# Notebook: a helical minibinder against a Bacteroidota anti-sigma factor antagonist

## The target and its site

The target was an anti-sigma factor antagonist from Bacteroidota, possibly one domain of a longer protein. Proteins of this family help control bacterial transcription by binding anti-sigma factors.

Target sequence: MLVIDKNNPGYVVASFPQDKQRLNVVVSDEFKKQLYKLIDDGASVVIVDFTHVDFIDSSGFGAIVATFNHARNHQVTFKLCCIASSVMNLIKITKLDQVLQIYPSLDEAIQSIS

Starting binder, 78 residues: PEEEEIIEGLTDEELEKAIEVLERMQESLQREYIYYVVNGPEGGFDEEETEAIAEQMADAILELDYLKNIARDILRRR

Predicted complex (target, then binder):
């Protein structure tokens, strides 16, 4: 369900190809599976581009938290970018904006690496 | 649903108190959730248990926010 771009030295970008994507129980396991694979395969930095995501529920937040912890346990940097205001509001309600590394754009997420 | 009907039946004074209680409960759960996310499970929970607990905490935080906003909307319209 994610498109993976590994053609970058020092980081990997995962993006959602489907517009108006909801991150919910239907897709949360596949989301985790794809990101865990990048982490387990030794990625240094994983950036997830949320451009097409317009909703996250508790299952989606669970998957994000699980991936954050998995990345931390493997010393992999986990960054999110391009989060729409509607989704950012949900993230702020959970206070995850205080823990997750979130950037307004992919370029800013990339620049933050060093 | 049924919770919205209960909230609509409250007096203005009861709504103000409910909002206050919901805010305090939400703030407390937000602090516990973030502590849990940052520090991980103490006592050796596996990854599946950790995810399930985090999902339940997020679900509760979102539900409290929903109810609080309904109460605020009703009070504002009165």
């Amino acid at each position: 369900m994610l498109v993976i771009d590994k053609n970058n030295p020092g980081y990997v970008v995962a993006s959602f190809p489907q517009d108006k994507q909801r991150l919910n129980v239907v897709v949360s396991d596949e989301f985790k599976k794809q990101l865990y694979k990048l982490i387990d395969d030794g990625a240094s930095v994983v950036i997830v581009d949320f451009t097409h995501v317009d909703f996250i529920d508790s299952s989606g937040f669970g998957a994000i938290v699980a991936t954050f912890n998995h990345a931390r346990n493997h010393q992999v940097t986990f960054k999110l970018c391009c989060i729409a205001s509607s989704v950012m509001n949900l993230i702020k309600i959970t206070k995850l904006d205080q823990v997750l590394q979130i950037y307004p754009s992919l370029d800013e997420a990339i620049q933050s690496i060093s | 649903p049924e919770e919205e009907e209960i909230i609509e039946g409250l007096t203005d004074e009861e709504l103000e108190k409910a909002i206050e209680v919901l805010e305090r409960m939400q703030e407390s759960l937000q602090r516990e959730y973030i502590y849990y996310v940052v520090n991980g499970p103490e006592g050796g929970f596996d990854e599946e248990e950790t995810e399930a607990i985090a999902e339940q905490m997020a679900d509760a935080i979102l539900e409290l926010d929903y109810l609080k906003n309904i109460a605020r909307d009703i009070l504002r319209r009165r």

All structures and binding outcomes described here came from computer prediction; none was measured.

The site was mostly helical. Target residues Ser58 to Arg72 offered an apolar face (Phe61, Val65, Ala66, Phe68) with a polar end at Ser58 and Ser59. Beside it lay Leu90 to Val99, and Lys32 and Tyr36 stood at the edge. The binder covered this surface with its helices 2 and 3. In the starting model, binder Val37 sat against target Val65, Phe68 and Leu96, while binder Leu62 covered Phe61 and Ile93. Binder Glu51 paired with target Lys32, and binder Glu55 hydrogen-bonded to target Ser59.

## Helix 2 along the apolar groove

The first mutant carried Tyr33Phe, in the middle of binder helix 2. It scored above the starting design and became the parent sequence. Tyr33 had packed against target Thr94 and Leu96; Phe33 kept both and added Val65. Losing the hydroxyl probably suited these largely apolar surroundings.

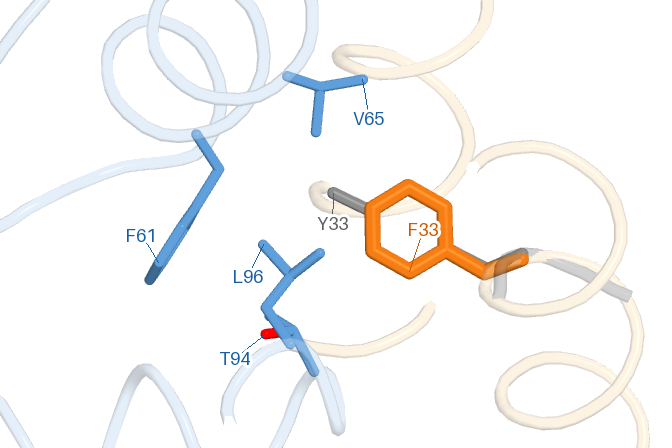
Tyr33Phe near target Phe61, Val65, Thr94 and Leu96, with the old side chain gray, the new one orange and the target blue. Here and below, any dashes link polar atoms that lie close in one sampled model; the discussion ignores those that don't recur across predictions.

Next came Phe33Val/Pro41Leu/Ala54Gln/Asp59Leu, spread over helix 2, the loop and helix 3. This mutant scored far below the parent sequence, which was kept. Phe33 had packed on target Val65, Thr94 and Leu96, Ala54 on Val65, and Asp59 on Ser58; Pro41 had no lasting contact. The model could not place the new side chains reliably, so the contacts neither explain the drop nor divide the blame.

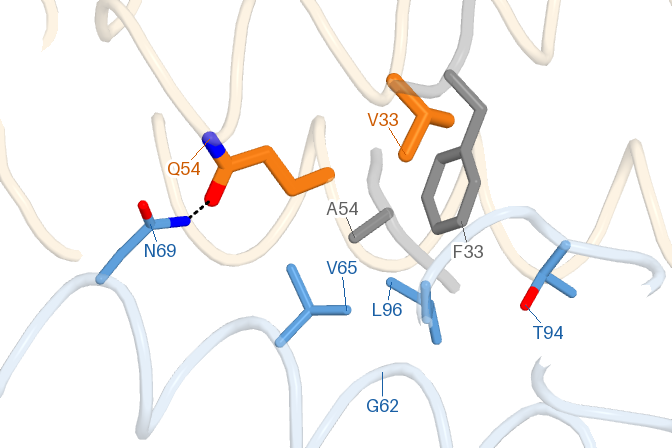
Phe33Val and Ala54Gln near target Gly62, Val65, Asn69, Thr94 and Leu96.

Gln30Thr, near the start of helix 2, was disfavored by the calculation, and the parent sequence stood. The Gln30 side chain had hydrogen-bonded to the backbone of target Ile93 and rested on Lys95. Thr30 still touched Lys95 and reached Thr94, but the hydrogen bond was gone, probably because threonine is shorter.

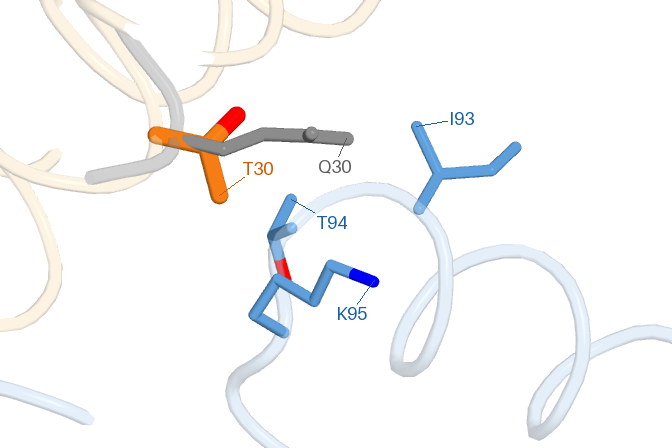
Gln30Thr near target Ile93, Thr94 and Lys95.

## Position 62 on helix 3

Leu62Phe scored level with the parent sequence and was not carried forward. Leu62 had covered target Phe61, Ile93 and Thr94; Phe62 kept these and added Leu90. The larger ring was evidently tolerated, though its extra contact brought no predicted gain.

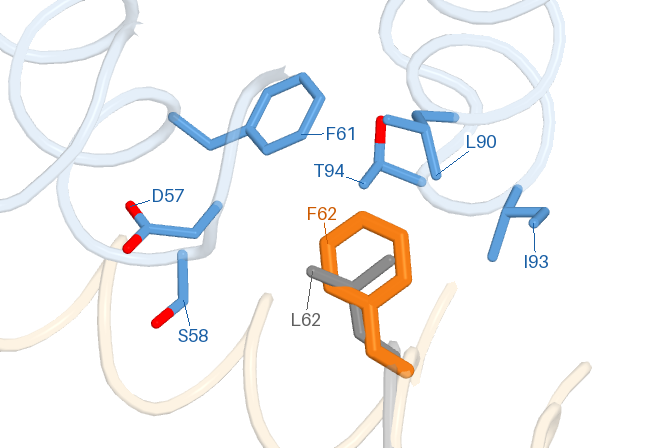
Leu62Phe near target Asp57, Ser58, Phe61, Leu90, Ile93 and Thr94.

With Leu62Met at the same position, predicted affinity was again essentially unchanged, and the parent sequence stayed. Met62 held on to target Phe61 but lost Ile93 and Thr94, while binder Phe45 picked up target Asn69. Methionine is also apolar, which may be why the swap cost so little.

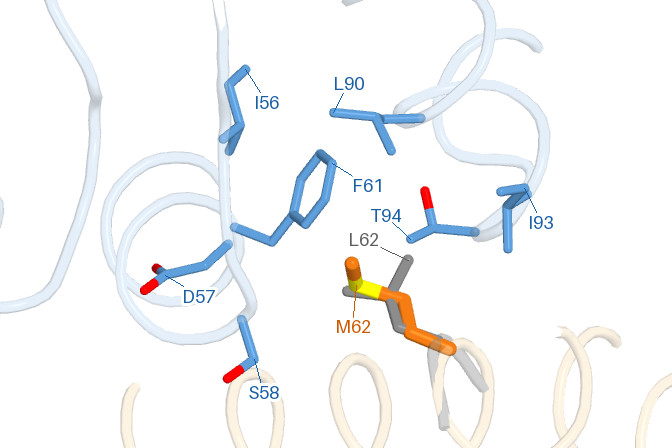
Leu62Met near target Ile56, Asp57, Ser58, Phe61, Leu90, Ile93 and Thr94.

## Position 37 and its neighbors on helix 2

Phe33Tyr/Val37Leu/Ala54Phe/Leu62Met restored the starting tyrosine and changed three other sites. Predicted affinity was far lower, so the parent sequence was retained. Tyr33 lost target Val65, and Leu37 exchanged Leu96 for Val99. Phe54 still met Val65, but binder Ile34, Val38 and Ala58 each gave up a contact. Leu62Met had been neutral alone, so the other substitutions, or their combination, are likelier sources of the loss.

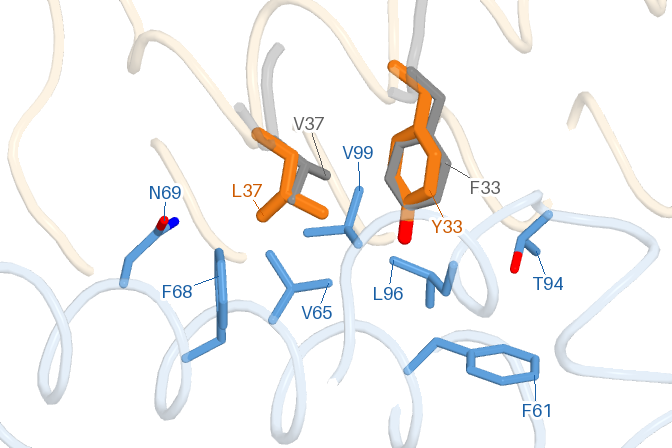
Val37Leu and Phe33Tyr near target Phe61, Val65, Phe68, Asn69, Thr94, Leu96 and Val99.

Val37Phe tested one large side chain at the center of helix 2. It scored far below the parent sequence, which remained in place. Val37 had packed on target Val65, Phe68 and Leu96, while its backbone hydrogen-bonded to Arg72. Phe37 kept the backbone bond and Val65 but lost the other two, and binder Glu47 gained a hydrogen bond to target Asn73. The ring was probably too big for the space valine had filled.

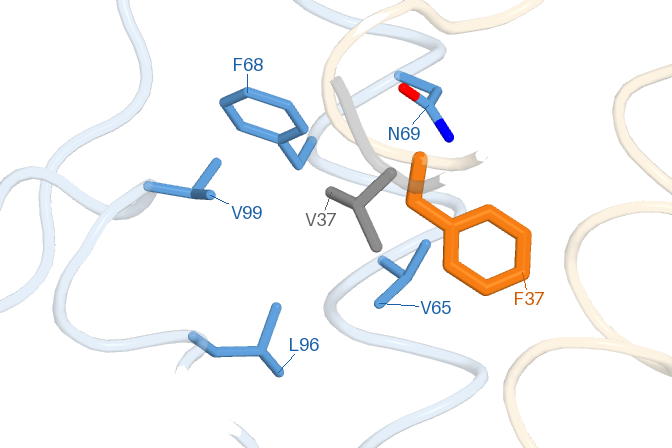
Val37Phe near target Val65, Phe68, Asn69, Leu96 and Val99.

Phe33Leu/Ile34Glu/Val37Trp/Glu47Tyr altered three helix 2 positions and one in the loop. The calculation strongly disfavored this mutant, and the parent sequence was kept. Ile34 had packed on target Lys95, Leu96 and Val99, and Glu47 had hydrogen-bonded to His70. None of the new side chains was placed with confidence. Tryptophan is bulkier still than the phenylalanine that failed at 37, so size may have contributed, but the other changes cannot be excluded.

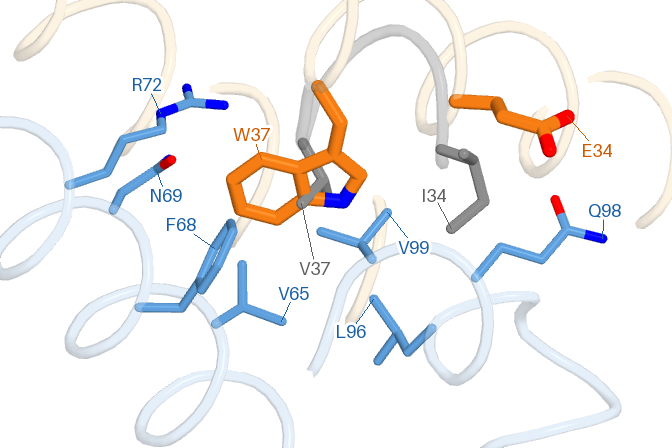
Val37Trp and Ile34Glu near target Val65, Phe68, Asn69, Arg72, Leu96, Gln98 and Val99.

Phe33Gln/Ile34Asn/Val38Tyr/Ile61Ser put polar groups at three apolar positions and a tyrosine at the fourth. It too scored far below the parent sequence, which stayed. Val38 had touched target Val99 and hydrogen-bonded to Arg72 through its backbone; Ile61 had packed on Ile93. The mutant's interface was not predicted reliably. Exchanging apolar surface for polar groups is a plausible cause, though not an isolated one.

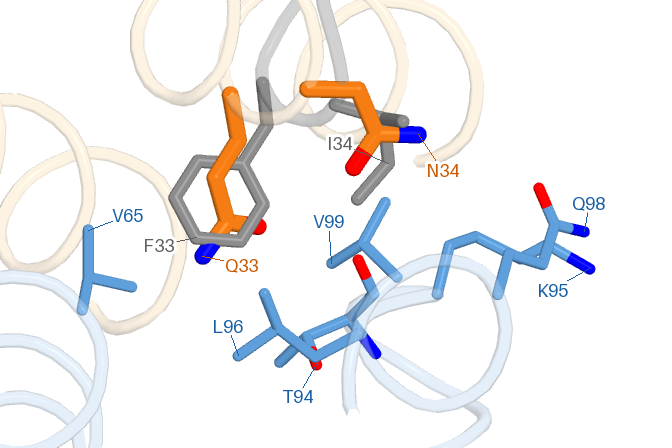
Ile34Asn and Phe33Gln, laid onto the earlier design's pose, near target Val65, Thr94, Lys95, Leu96, Gln98 and Val99.

## Across the loop and both helices

Glu47Tyr/Thr50Tyr/Asp59Asn/Leu62Lys ran from the loop to the far part of helix 3. Predicted affinity was far lower, and the parent sequence held. Tyr47 kept its contacts with target His70, and Tyr50 gained Val65 and Ala66. Asn59, however, had only a faint contact with Ser58, and Lys62 traded Phe61, Ile93 and Thr94 for Leu90. A charged lysine in that apolar patch is one likely cost among several changes.

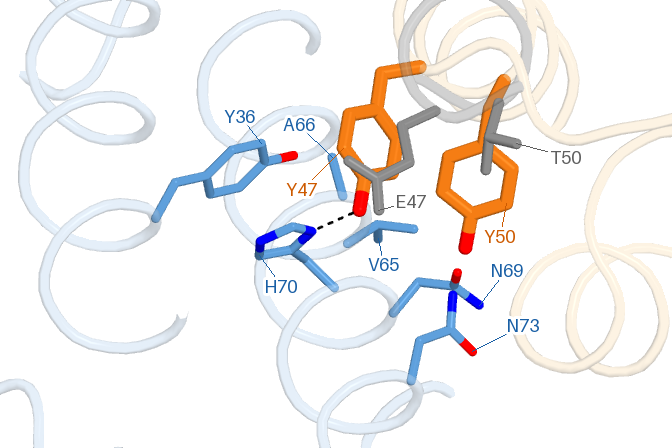
Glu47Tyr and Thr50Tyr near target Tyr36, Val65, Ala66, Asn69, His70 and Asn73.

Val37Thr returned to the center of helix 2 and scored about even with the parent sequence, which was kept. Thr37 packed on target Val65, Phe68 and Leu96 just as valine had, although the backbone hydrogen bond to Arg72 no longer appeared. Threonine is close to valine in size, which probably explains the tolerance.

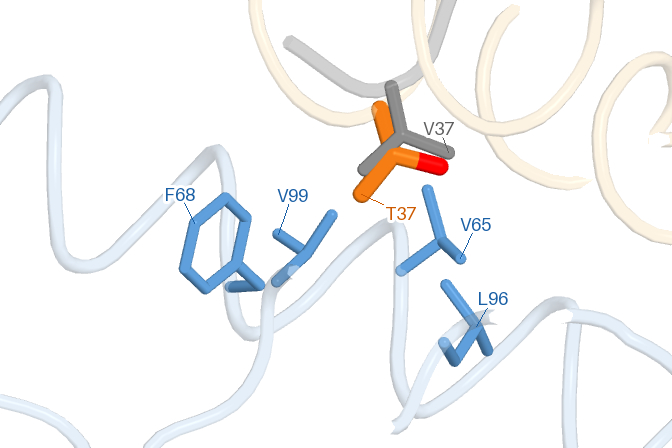
Val37Thr near target Val65, Phe68, Leu96 and Val99.

Glu47Lys/Glu55Pro/Ala58Ile/Leu62Val was disfavored by the calculation, leaving the parent sequence in place. Lys47 lost the hydrogen bond to target His70, Pro55 lost the one to Ser59, and Val62 made only slight contact with Leu90. Ile58 kept Ser58 and Phe61 and added Thr94. The shorter valine may have left part of the apolar patch uncovered, but this mutant could not separate the four effects.

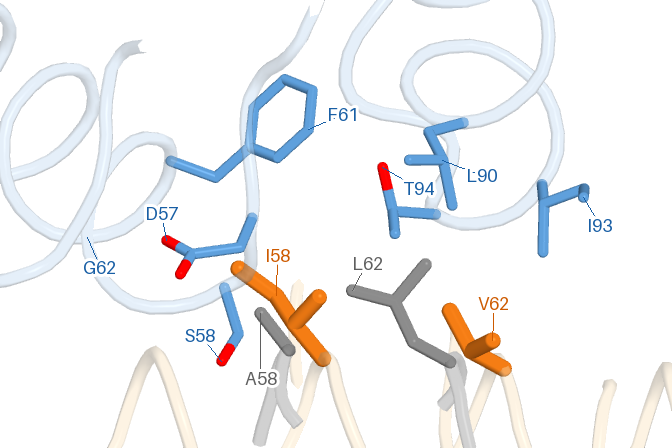
Ala58Ile and Leu62Val near target Asp57, Ser58, Phe61, Gly62, Leu90, Ile93 and Thr94.

Leu62His scored below the parent sequence and was set aside. His62 kept target Phe61 and Ile93 and hydrogen-bonded to the backbone of Leu90, but it lost Thr94. The new bond did not make up the difference, perhaps because a polar ring suits this apolar patch less well than leucine.

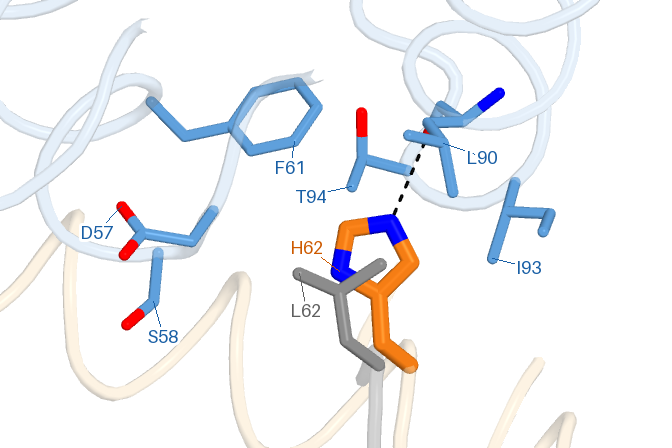
Leu62His near target Asp57, Ser58, Phe61, Leu90, Ile93 and Thr94.

## The charged side of helix 3

Phe33Trp/Glu51Arg/Glu55Trp/Leu62Ile scored far below the parent sequence, which was retained. Glu51 had formed a salt bridge with target Lys32, despite lying near the like-charged Asp29. The mutant's side chains could not be placed confidently. Arg51 would bring a positive charge toward Lys32, a possible penalty, but the contacts do not settle the cause.

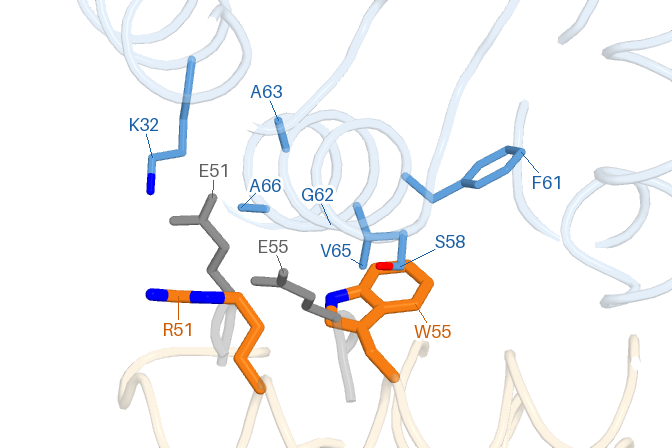
Glu55Trp and Glu51Arg near target Lys32, Ser58, Phe61, Gly62, Ala63, Val65 and Ala66.

Glu55Pro, now on its own, gave a lower predicted affinity than the parent sequence, which stayed. Pro55 kept target Ser58 and gained Gly62, but lost Ser59 and the hydrogen bond there. Proline also fits poorly inside a helix, which probably contributed.

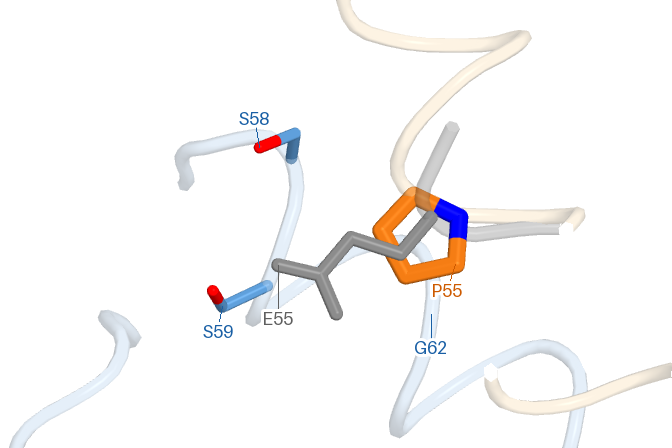
Glu55Pro near target Ser58, Ser59 and Gly62.

Glu47Asp/Glu51Leu/Ala58Val/Asp65Asn removed three negative charges while introducing one in their place at 47. This mutant scored above the parent sequence and replaced it. Asp47 lost target His70, and Leu51 gave up the Lys32 salt bridge but kept Gly62. Val58 and Asn65 preserved the earlier packing. Binder Phe45 gained target Val65, Ala66 and Asn69, which may have helped; no single substitution can be credited.

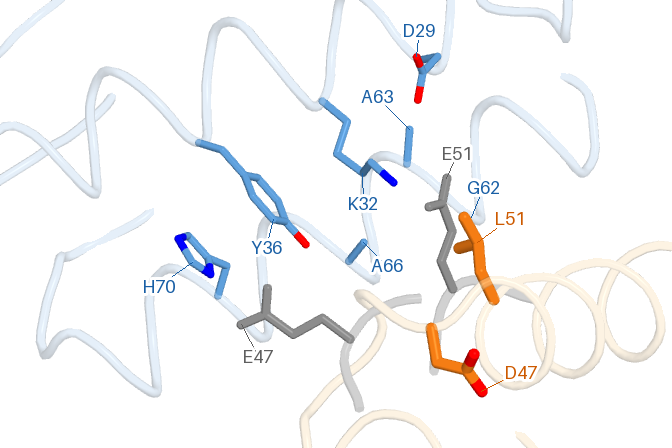
Glu51Leu and Glu47Asp near target Asp29, Lys32, Tyr36, Gly62, Ala63, Ala66 and His70.

The last mutant was the best overall, with predicted affinity far above the starting design.

Final binder: PEEEEIIEGLTDEELEKAIEVLERMQESLQREFIYYVVNGPEGGFDDEETLAIAEQMVDAILELNYLKNIARDILRRR

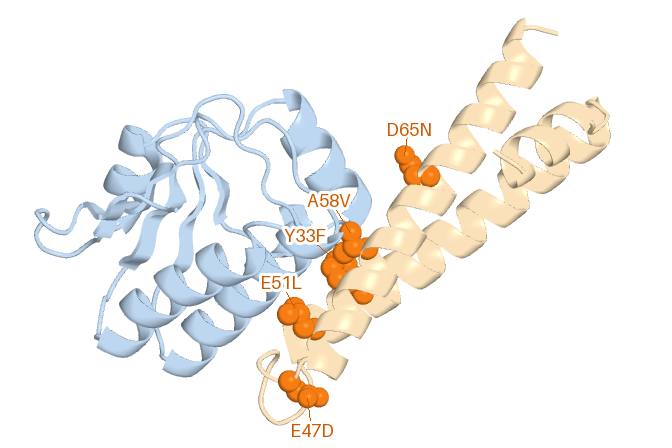
The whole final complex, with target pale blue, binder pale orange and side chains that differ from the start as orange spheres.

## What this target wants from a binder

The predictions favored an apolar core on helix 2. Position 33 did better with phenylalanine than tyrosine; its other replacements appeared only in losing combinations. Position 37 wanted a compact side chain, valine or threonine, and phenylalanine there was costly. At position 30, glutamine was preferred to threonine, in keeping with its hydrogen bond to the Ile93 backbone.

On helix 3, position 62 called for an apolar side chain: leucine, phenylalanine and methionine scored alike, while histidine scored lower. Glutamate was preferred to proline at 55. Leucine at 51 and valine at 58 belonged to the best design, but their separate effects remain unknown, as does the value of Phe45's added packing.

The predictions advised against a bulky ring at 37, a polar ring at 62 and proline at 55. Polar replacements at 34 and 61 also look risky, though they were tried only alongside other changes.